# Mutating an antibody Fv against a cytoplasmic protein

Our target, named simply "Cytoplasmic protein": MFDAKIIKEAVNQTMPFGKYAGRKLLHLPEPYLVWFHQKGFPSGKLGEQLALMYEVKLNGLESMLAPLLDDQEKLINQYEK

Our starting heavy (HC) and light (LC) chains, each numbered sequentially: VH: QVQLQESGPGLVKPSETLSLTCTVSGFSLVFDFMHWVRQAPGKGLEWLGVILVDLQPRYNTPFTSRLTISVDTSKNQFSLKLSSVTAADTAVYYCARIFVLDNDHWGQGTLVTVSS VL: EIVLTQSPDFQSVTPKEKVTITCRASQSVGKRLHWYQQKPDQSPKLLIKHRSNLLSGIPSRFSGSGSGTDFTLTINSLEAEDAATYYCQQRNMDGDTFGQGTKLEIK

Modelled complex:
């Protein structure tokens, strides 16, 4: 069951490791998400969020979720003070 | 249990607006991708468009000037309006929930005939 | 716009035979190719998503394969209940399209 909070959180999550660390999950490339699907997504919340983004990407729906993105640069600057 | 049911007039006159409603039960229309698809008698499936609640819909290109898809979350309904209809718009109209982590769910379809 | 062309349009088939339906895209669609089954007077039913991912509850005799522009739905040992029209579908950022359909009938 997905509600607005879960989807908005997943869209705004950043990749914590790997080639695309720091990139919003919504913007991970399709080949990278396909690779994760083949190898198995990580367990836990991140893995569920990546699985959601995999399905969003392969359904061609990424751009419809873009309005849910937060201001990433403002948050980063605040955190790094 | 998710169920979708299309409703609306079965007959529409040429040049008028075709108006349909899809009522969803077993699930709240909050963050589901909701689609309209039609099928002319004896023909194949034709995708019309998709909407996510409170966001801009995406329409199949030939329909962008005539098609409006909208959602009413308080009634758990989403709607289709197709303006300036002709006989070519005679079809069975399906609403569908195509959500990424679940099987798709389709309504039964409703036949709309465009005739004078 | 991406056009999907299925082959054949129609096939009369014998139970237990292997059936192959092809779908050719006018440009590459990656893994964004899906297969539907539609029986007479019924709504479409998703069989396979993302080229080869069989949905839960779909018999294992169904499989999908292909790459880029050329895709195949295979029914490995046809059963009478598989008589239906089959559609391929692509989904991309510009919208979805369906192939024209392939009707399978039992001899």
């Amino acid at each position: 069951m997905f509600d607005a909070k879960i989807i908005k959180e997943a869209v705004n999550q950043t990749m914590p490791f790997g080639k695309y660390a720091g990139r919003k999950l919504l913007h991970l490339p399709e080949p990278y998400l396909v690779w994760f699907h083949q190898k198995g997504f990580p367990s836990g919340k991140l893995g569920e969020q990546l699985a959601l983004m995999y399905e969003v990407k392969l359904n061609g729906l990424e751009s419809m979720l873009a309005p849910l993105l937060d201001d990433q640069e403002k948050l980063i600057n605040q955190y790094e003070k | 249990q998710v169920q979708l049911q299309e409703s609306g007039p079965g007959l529409v006159k040429p040049s008028e607006t075709l108006s349909l409603t899809c009522t969803v039960s077993g699930f709240s229309l909050v963050f589901d991708f909701m689609h309209w698809v039609r099928q002319a008698p004896g023909k194949g499936l034709e995708w019309l468009g998709v909407i996510l609640v409170d966001l801009q819909p995406r329409y199949n290109t030939p329909f962008t000037s005539r098609l409006t898809i909208s959602v009413d979350t308080s009634k758990n309904q989403f709607s289709l309006k197709l303006s300036s209809v002709t006989a070519a718009d005679t079809a069975v109209y399906y609403c569908a929930r195509i959500f990424v982590l679940d099987n798709d769910h389709w309504g039964q379809g409703t036949l709309v005939t465009v005739s004078s | 716009e991406i056009v999907l062309t299925q082959s054949p349009d129609f096939q009369s088939v014998t139970p237990k035979e292997k059936v192959t339906i092809t779908c050719r895209a006018s440009q590459s669609v990656g893994k964004r190719l899906h297969w539907y089954q539609q029986k007479p007077d019924q709504s479409p039913k998703l069989l396979i998503k993302h080229r080869s991912n069989l949905l839960s509850g779909i018999p294992s005799r169904f499989s999908g394969s292909g790459s880029g522009t050329d895709f195949t739905l295979t029914i490995n040992s046809l059963e009478a209940e598989d008589a239906a029209t089959y559609y391929c579908q692509q989904r991309n950022m510009d919208g979805d399209t369906f192939g024209q359909g392939t009707k399978l009938e039992i001899k």

Every structure and every effect on binding here is computed, not measured.

## HC L52F+V100A

Here's my read on HC L52F+V100A: probably no real difference in predicted affinity. HC Leu52 only grazes the target, whereas phenylalanine rests against target Ile7 and Leu65. HC Ala100 keeps valine's contact with target Glu55 and adds Leu58, which LC Arg32 gives up. The starting design remains our baseline.

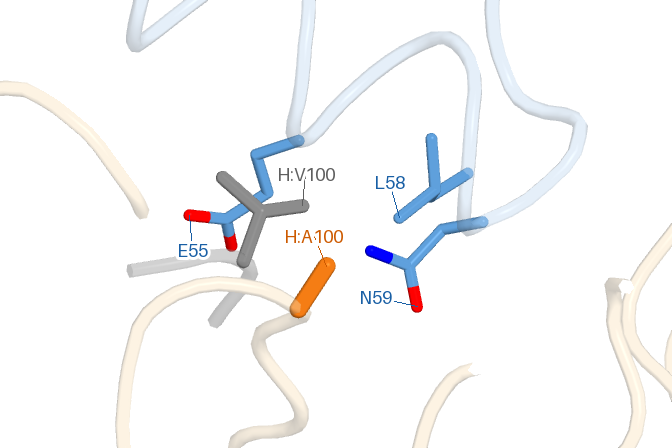
HC V100A beside target Glu55, Leu58 and Asn59, with the old side chain gray, the new one orange and target residues blue. The close-ups each come from a single predicted structure, whose polar contacts are dashed; the text goes by what most predictions agree on, which may be fewer bonds.

## HC F31G+F99D+L101W, LC N53L

Predicted affinity for this candidate goes down, and it has no reliable pose. In the baseline, HC Phe31 touches target Ala4, Ile7 and Leu68, and HC Phe99 touches target Phe2. I suspect removing those rings costs hydrophobic packing.

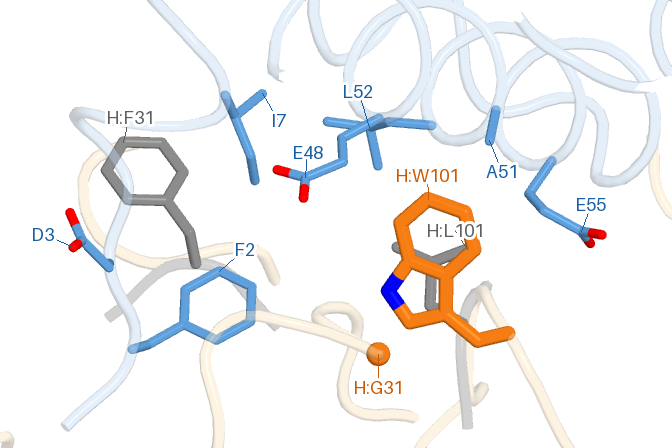
HC F31G+L101W near target Phe2, Ile7 and Glu55.

## HC L52D+F99L+V100I+L101F

This variant shows much poorer predicted binding. It rebuilds the CDR-H3 stretch facing target Phe2 and Glu55, and puts a charge near hydrophobic target Met64 and Leu65. Either might hurt, but without a trustworthy pose I can't say which.

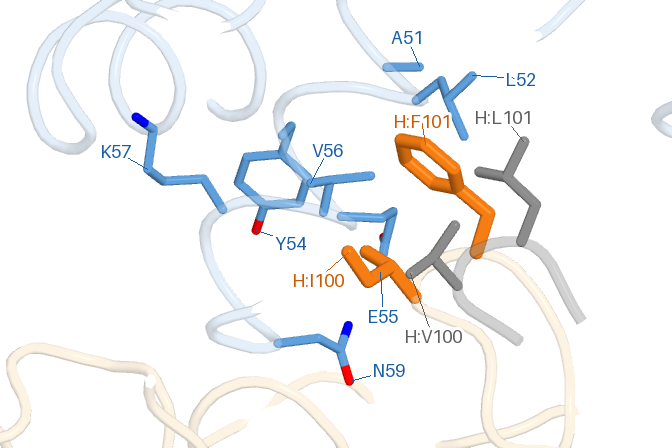
HC V100I+L101F overlaid on the earlier pose, near target Ala51, Leu52 and Glu55.

## HC V100Y+L101R

My read on HC V100Y+L101R: a predicted gain in affinity. Where valine meets only target Glu55, HC Tyr100 also reaches Phe2, Ala51 and Leu52. HC Arg101 loses leucine's contacts, so the ring is the likelier contributor, though neither mutation is tested alone. Both enter the baseline.

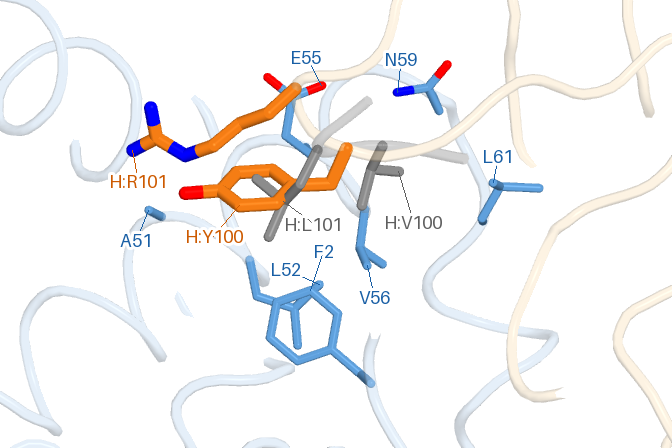
HC V100Y+L101R with target Phe2, Ala51, Leu52 and Glu55.

## HC V30T+Y100I, LC R32D+R91G

Predicted affinity here drops sharply, leaving no dependable pose. The baseline's LC Arg32 forms salt bridges with target Glu30 and Glu62, which would probably repel aspartate. We also remove the HC Tyr100 ring and the LC Arg91 side chain, which hydrogen-bonds to target Asn59.

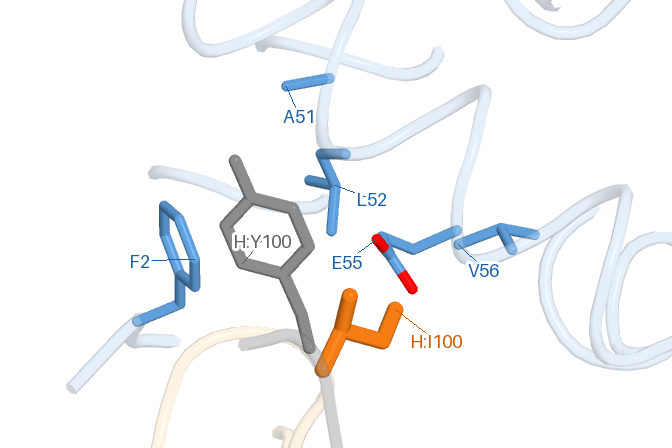
HC Y100I with target Phe2, Ala51, Leu52 and Glu55.

## HC S28W+F31W+I51V, LC K31L

This variant shows essentially unchanged predicted binding. HC Trp31 keeps phenylalanine's contacts with target Phe2 and Ile7, trading Leu65 for Asp3, Ala4 and Leu68. LC Leu31 settles against target Val34. New contacts evidently needn't bring a gain, and we keep the baseline.

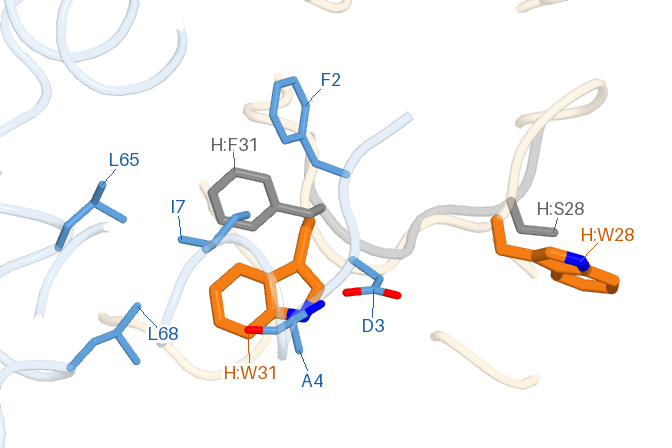
HC S28W+F31W near target Phe2, Ala4, Ile7 and Leu68.

## HC F99P, LC G30A

I read this pair as a large loss in predicted affinity. HC Pro99 gives up phenylalanine's contact with target Phe2, while LC position 30 has no consistent contact before or after. Proline restricts the backbone, so it may also distort CDR-H3.

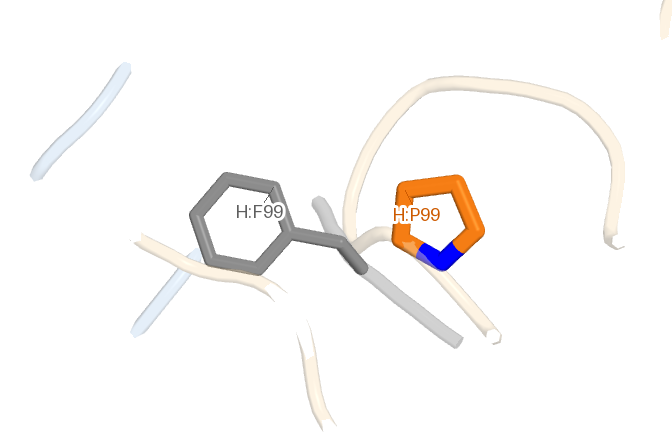
HC F99P, with the old binder overlaid on the new pose and no target residue close enough to draw.

## HC V50M, LC K31Y

Predicted affinity for this pair goes down. HC position 50 switches from target Met64 to Leu61, and LC Tyr31 finds no stable partner. The pose moves, separating HC Arg58 from target Ser63 and HC Phe99 from target Phe2, which may outweigh the packing gained elsewhere.

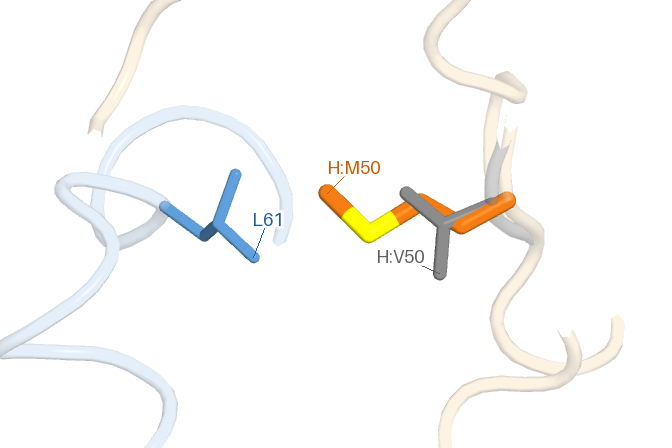
HC V50M beside target Leu61, with the old binder overlaid on the new pose.

## HC Q56I+F99H, LC R32K+D96W

This variant shows much better predicted binding. Where aspartate makes no lasting contact, LC Trp96 lies against target Asn59 and Leu61 and hydrogen-bonds to the Asn59 backbone. LC Lys32 keeps the salt bridge to target Glu30 but not Glu62. HC His99 meets target Glu55 instead of Phe2, and HC Ile56 merely brushes target Met64.

The binder also repositions, bringing HC Phe33 onto target Leu52 and Val56, and HC Tyr100 onto target Tyr54, Leu58 and Asn59. Tryptophan is a tempting explanation, but the mutations arrive together, and all join the baseline.

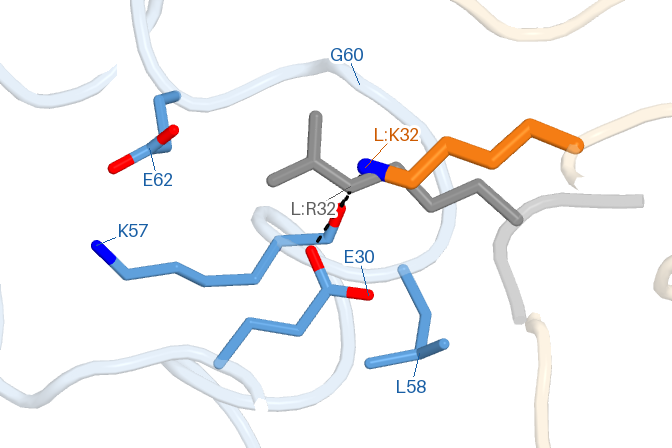
LC R32K with target Glu30, Lys57, Leu58 and Glu62.

## HC P57T+Y100A

Here's my read on HC P57T+Y100A: probably a gain in modelled affinity. HC Ala100 retains contact with target Tyr54 and Leu58, plus its backbone hydrogen bond to Glu55, so the ring seems dispensable in this pose. HC Thr57 hardly reaches the target, but neighbouring Ile56 gains target Ile7 and Met64. We carry both forward.

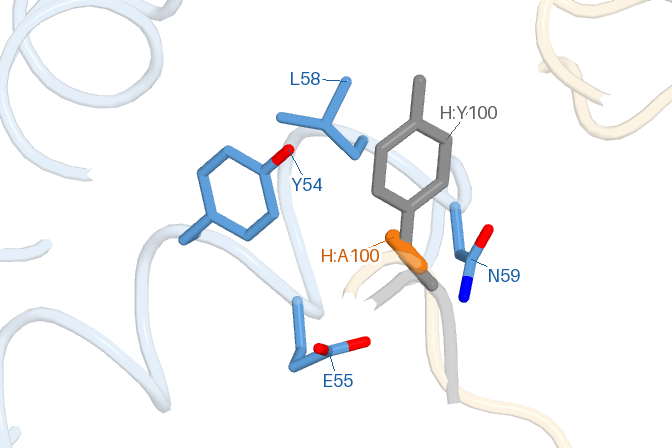
HC Y100A with target Tyr54, Glu55, Leu58 and Asn59.

## HC F31N+V53P+L55E, LC K32R

Predicted affinity for this candidate falls steeply. HC Phe31 now sits against target Phe2, Ala51, Leu52 and Glu55, and the smaller, polar asparagine loses all of that, a plausible cause. LC Arg32 regains the salt bridge to target Glu62 but lets go of Leu58.

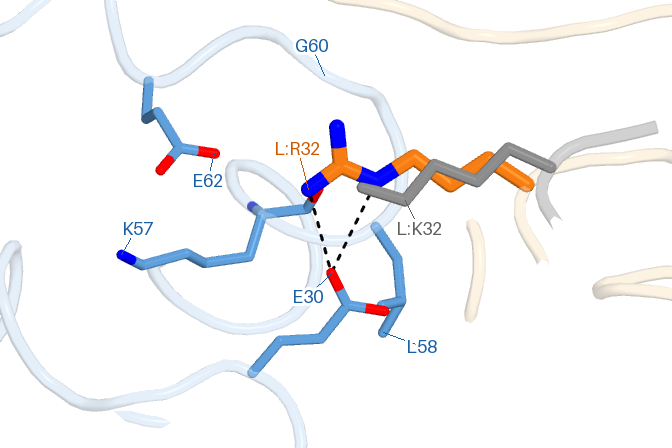
LC K32R with target Glu30, Lys57, Leu58 and Glu62.

## HC A100Y+R101I, LC N92T+W96Q

This variant shows far poorer predicted binding. Both HC positions preserve their contacts. LC Gln96 still hydrogen-bonds to the target's Asn59 backbone but loses tryptophan's packing against Asn59 and Leu61. My tentative inference is that the hydrogen bond can't substitute for the ring.

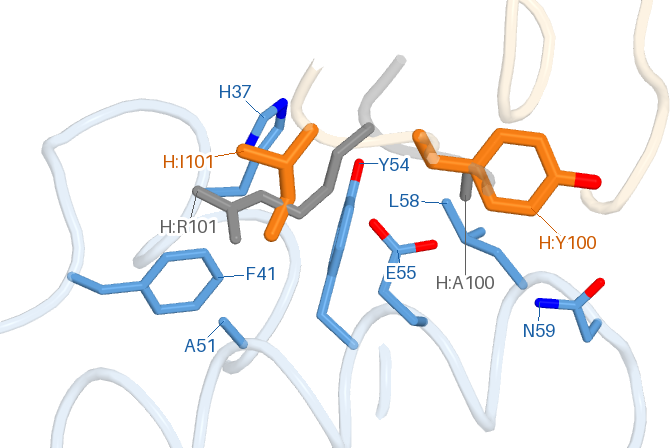
HC A100Y+R101I with target His37, Phe41, Tyr54 and Glu55.

## HC L55M+A100R

My read on HC L55M+A100R: a predicted loss in affinity. HC Met55, like leucine, finds no regular partner. HC Arg100 trades target Leu58 for Ala51 and Glu55, while HC Phe31 loses those same residues, perhaps crowded out by the long arginine.

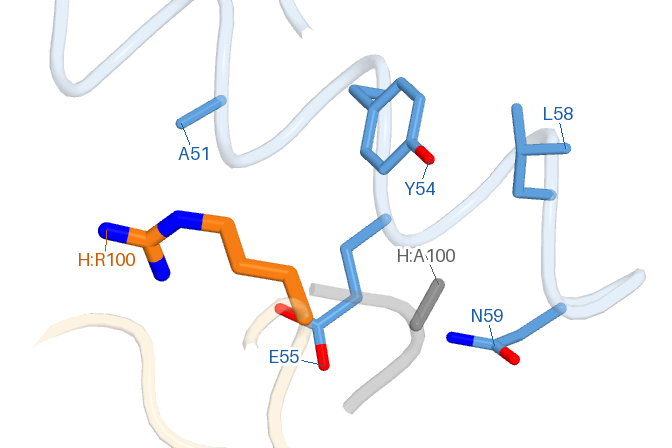
HC A100R with target Ala51, Tyr54, Glu55 and Leu58.

## HC L55Y, LC R91T

Expected affinity for this pair goes down. HC Tyr55 gains target Ala4, and LC Thr91 keeps target Asn59 while adding a backbone hydrogen bond to Gly60. Elsewhere, some packing against target Asp3 and Gly60 disappears. The contacts don't clearly explain this result.

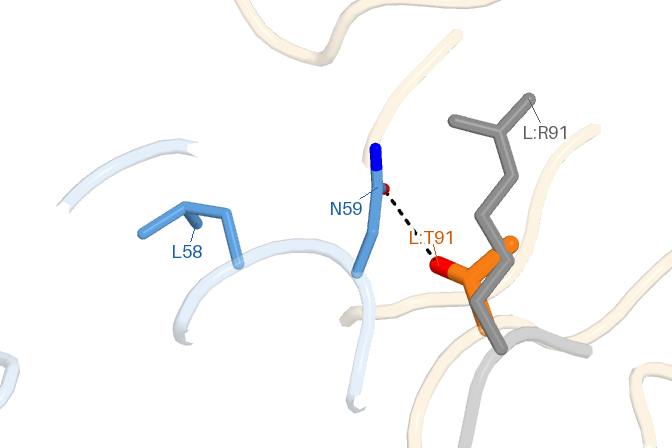
LC R91T beside target Leu58 and Asn59.

## HC F31Y+V53P

The HC F31Y+V53P variant shows poorer computed binding. HC Tyr31 hydrogen-bonds to target Glu48 but leaves Phe2, Ala51 and Glu55. HC Pro53 exchanges target Asp3 and Ala4 for Ile7. The new polar contact may not repay the lost packing.

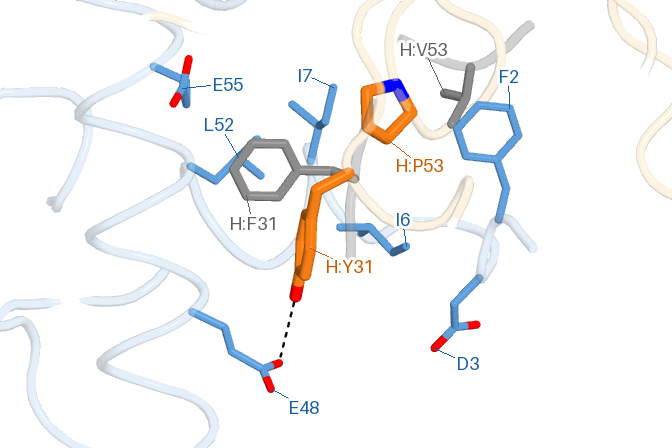
HC F31Y+V53P with target Phe2, Ile7, Glu48 and Leu52.

## HC V30T+D32S, LC K32R+W96L

I read this candidate as a large predicted loss, with no credible pose to inspect. It replaces HC Val30, which touches target Phe2 and Glu48, and LC Trp96, whose ring and side-chain hydrogen bond leucine cannot supply. Either could contribute.

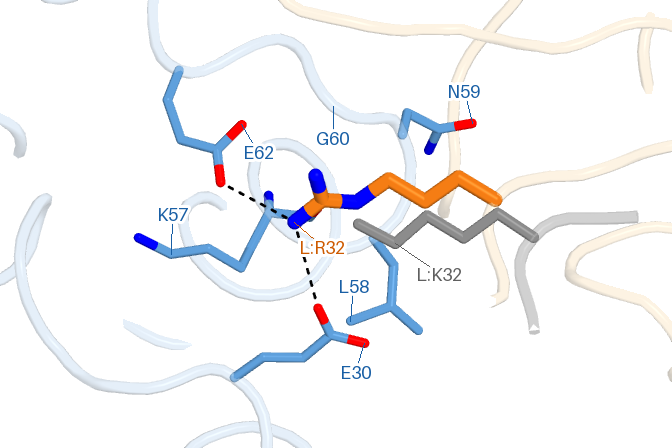
LC K32R near target Glu30, Lys57, Asn59 and Glu62.

## HC Q56I+P57T+F99H+V100A+L101R, LC R32K+D96W

These accumulated mutations give our best design, with a confidently modelled interface and much better predicted binding than the start.

Its sequence: VH: QVQLQESGPGLVKPSETLSLTCTVSGFSLVFDFMHWVRQAPGKGLEWLGVILVDLITRYNTPFTSRLTISVDTSKNQFSLKLSSVTAADTAVYYCARIHARDNDHWGQGTLVTVSS VL: EIVLTQSPDFQSVTPKEKVTITCRASQSVGKKLHWYQQKPDQSPKLLIKHRSNLLSGIPSRFSGSGSGTDFTLTINSLEAEDAATYYCQQRNMDGWTFGQGTKLEIK

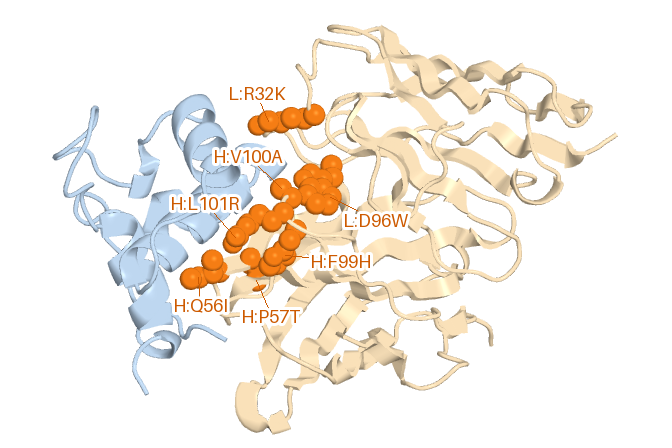
The final complex, with the target pale blue, the binder pale orange and mutated side chains as orange spheres.

So what does this target want? The predictions favor hydrophobic side chains against its helices: HC Phe31 and Phe33 around target Leu52, HC Ile56 on target Ile7 and Met64, and LC Trp96 on target Asn59 and Leu61.

In CDR-H3, they favor HC His99 beside target Glu55 and, in the final pose, a small residue at HC 100. The backbones of HC Ala100 and Arg101 hydrogen-bond to that glutamate, while Arg101 lies against target His37, Phe41 and Tyr54. The favored polar pairings are LC Lys32 with target Glu30, LC Arg91 with target Asn59, and HC Arg58 with target Ser63.

They disfavor tiny or polar replacements at HC 31, proline at HC 53 or 99, arginine at HC 100, an acid at LC 32, and giving up LC Trp96. Because every candidate combines mutations, treat each of these preferences as an inference.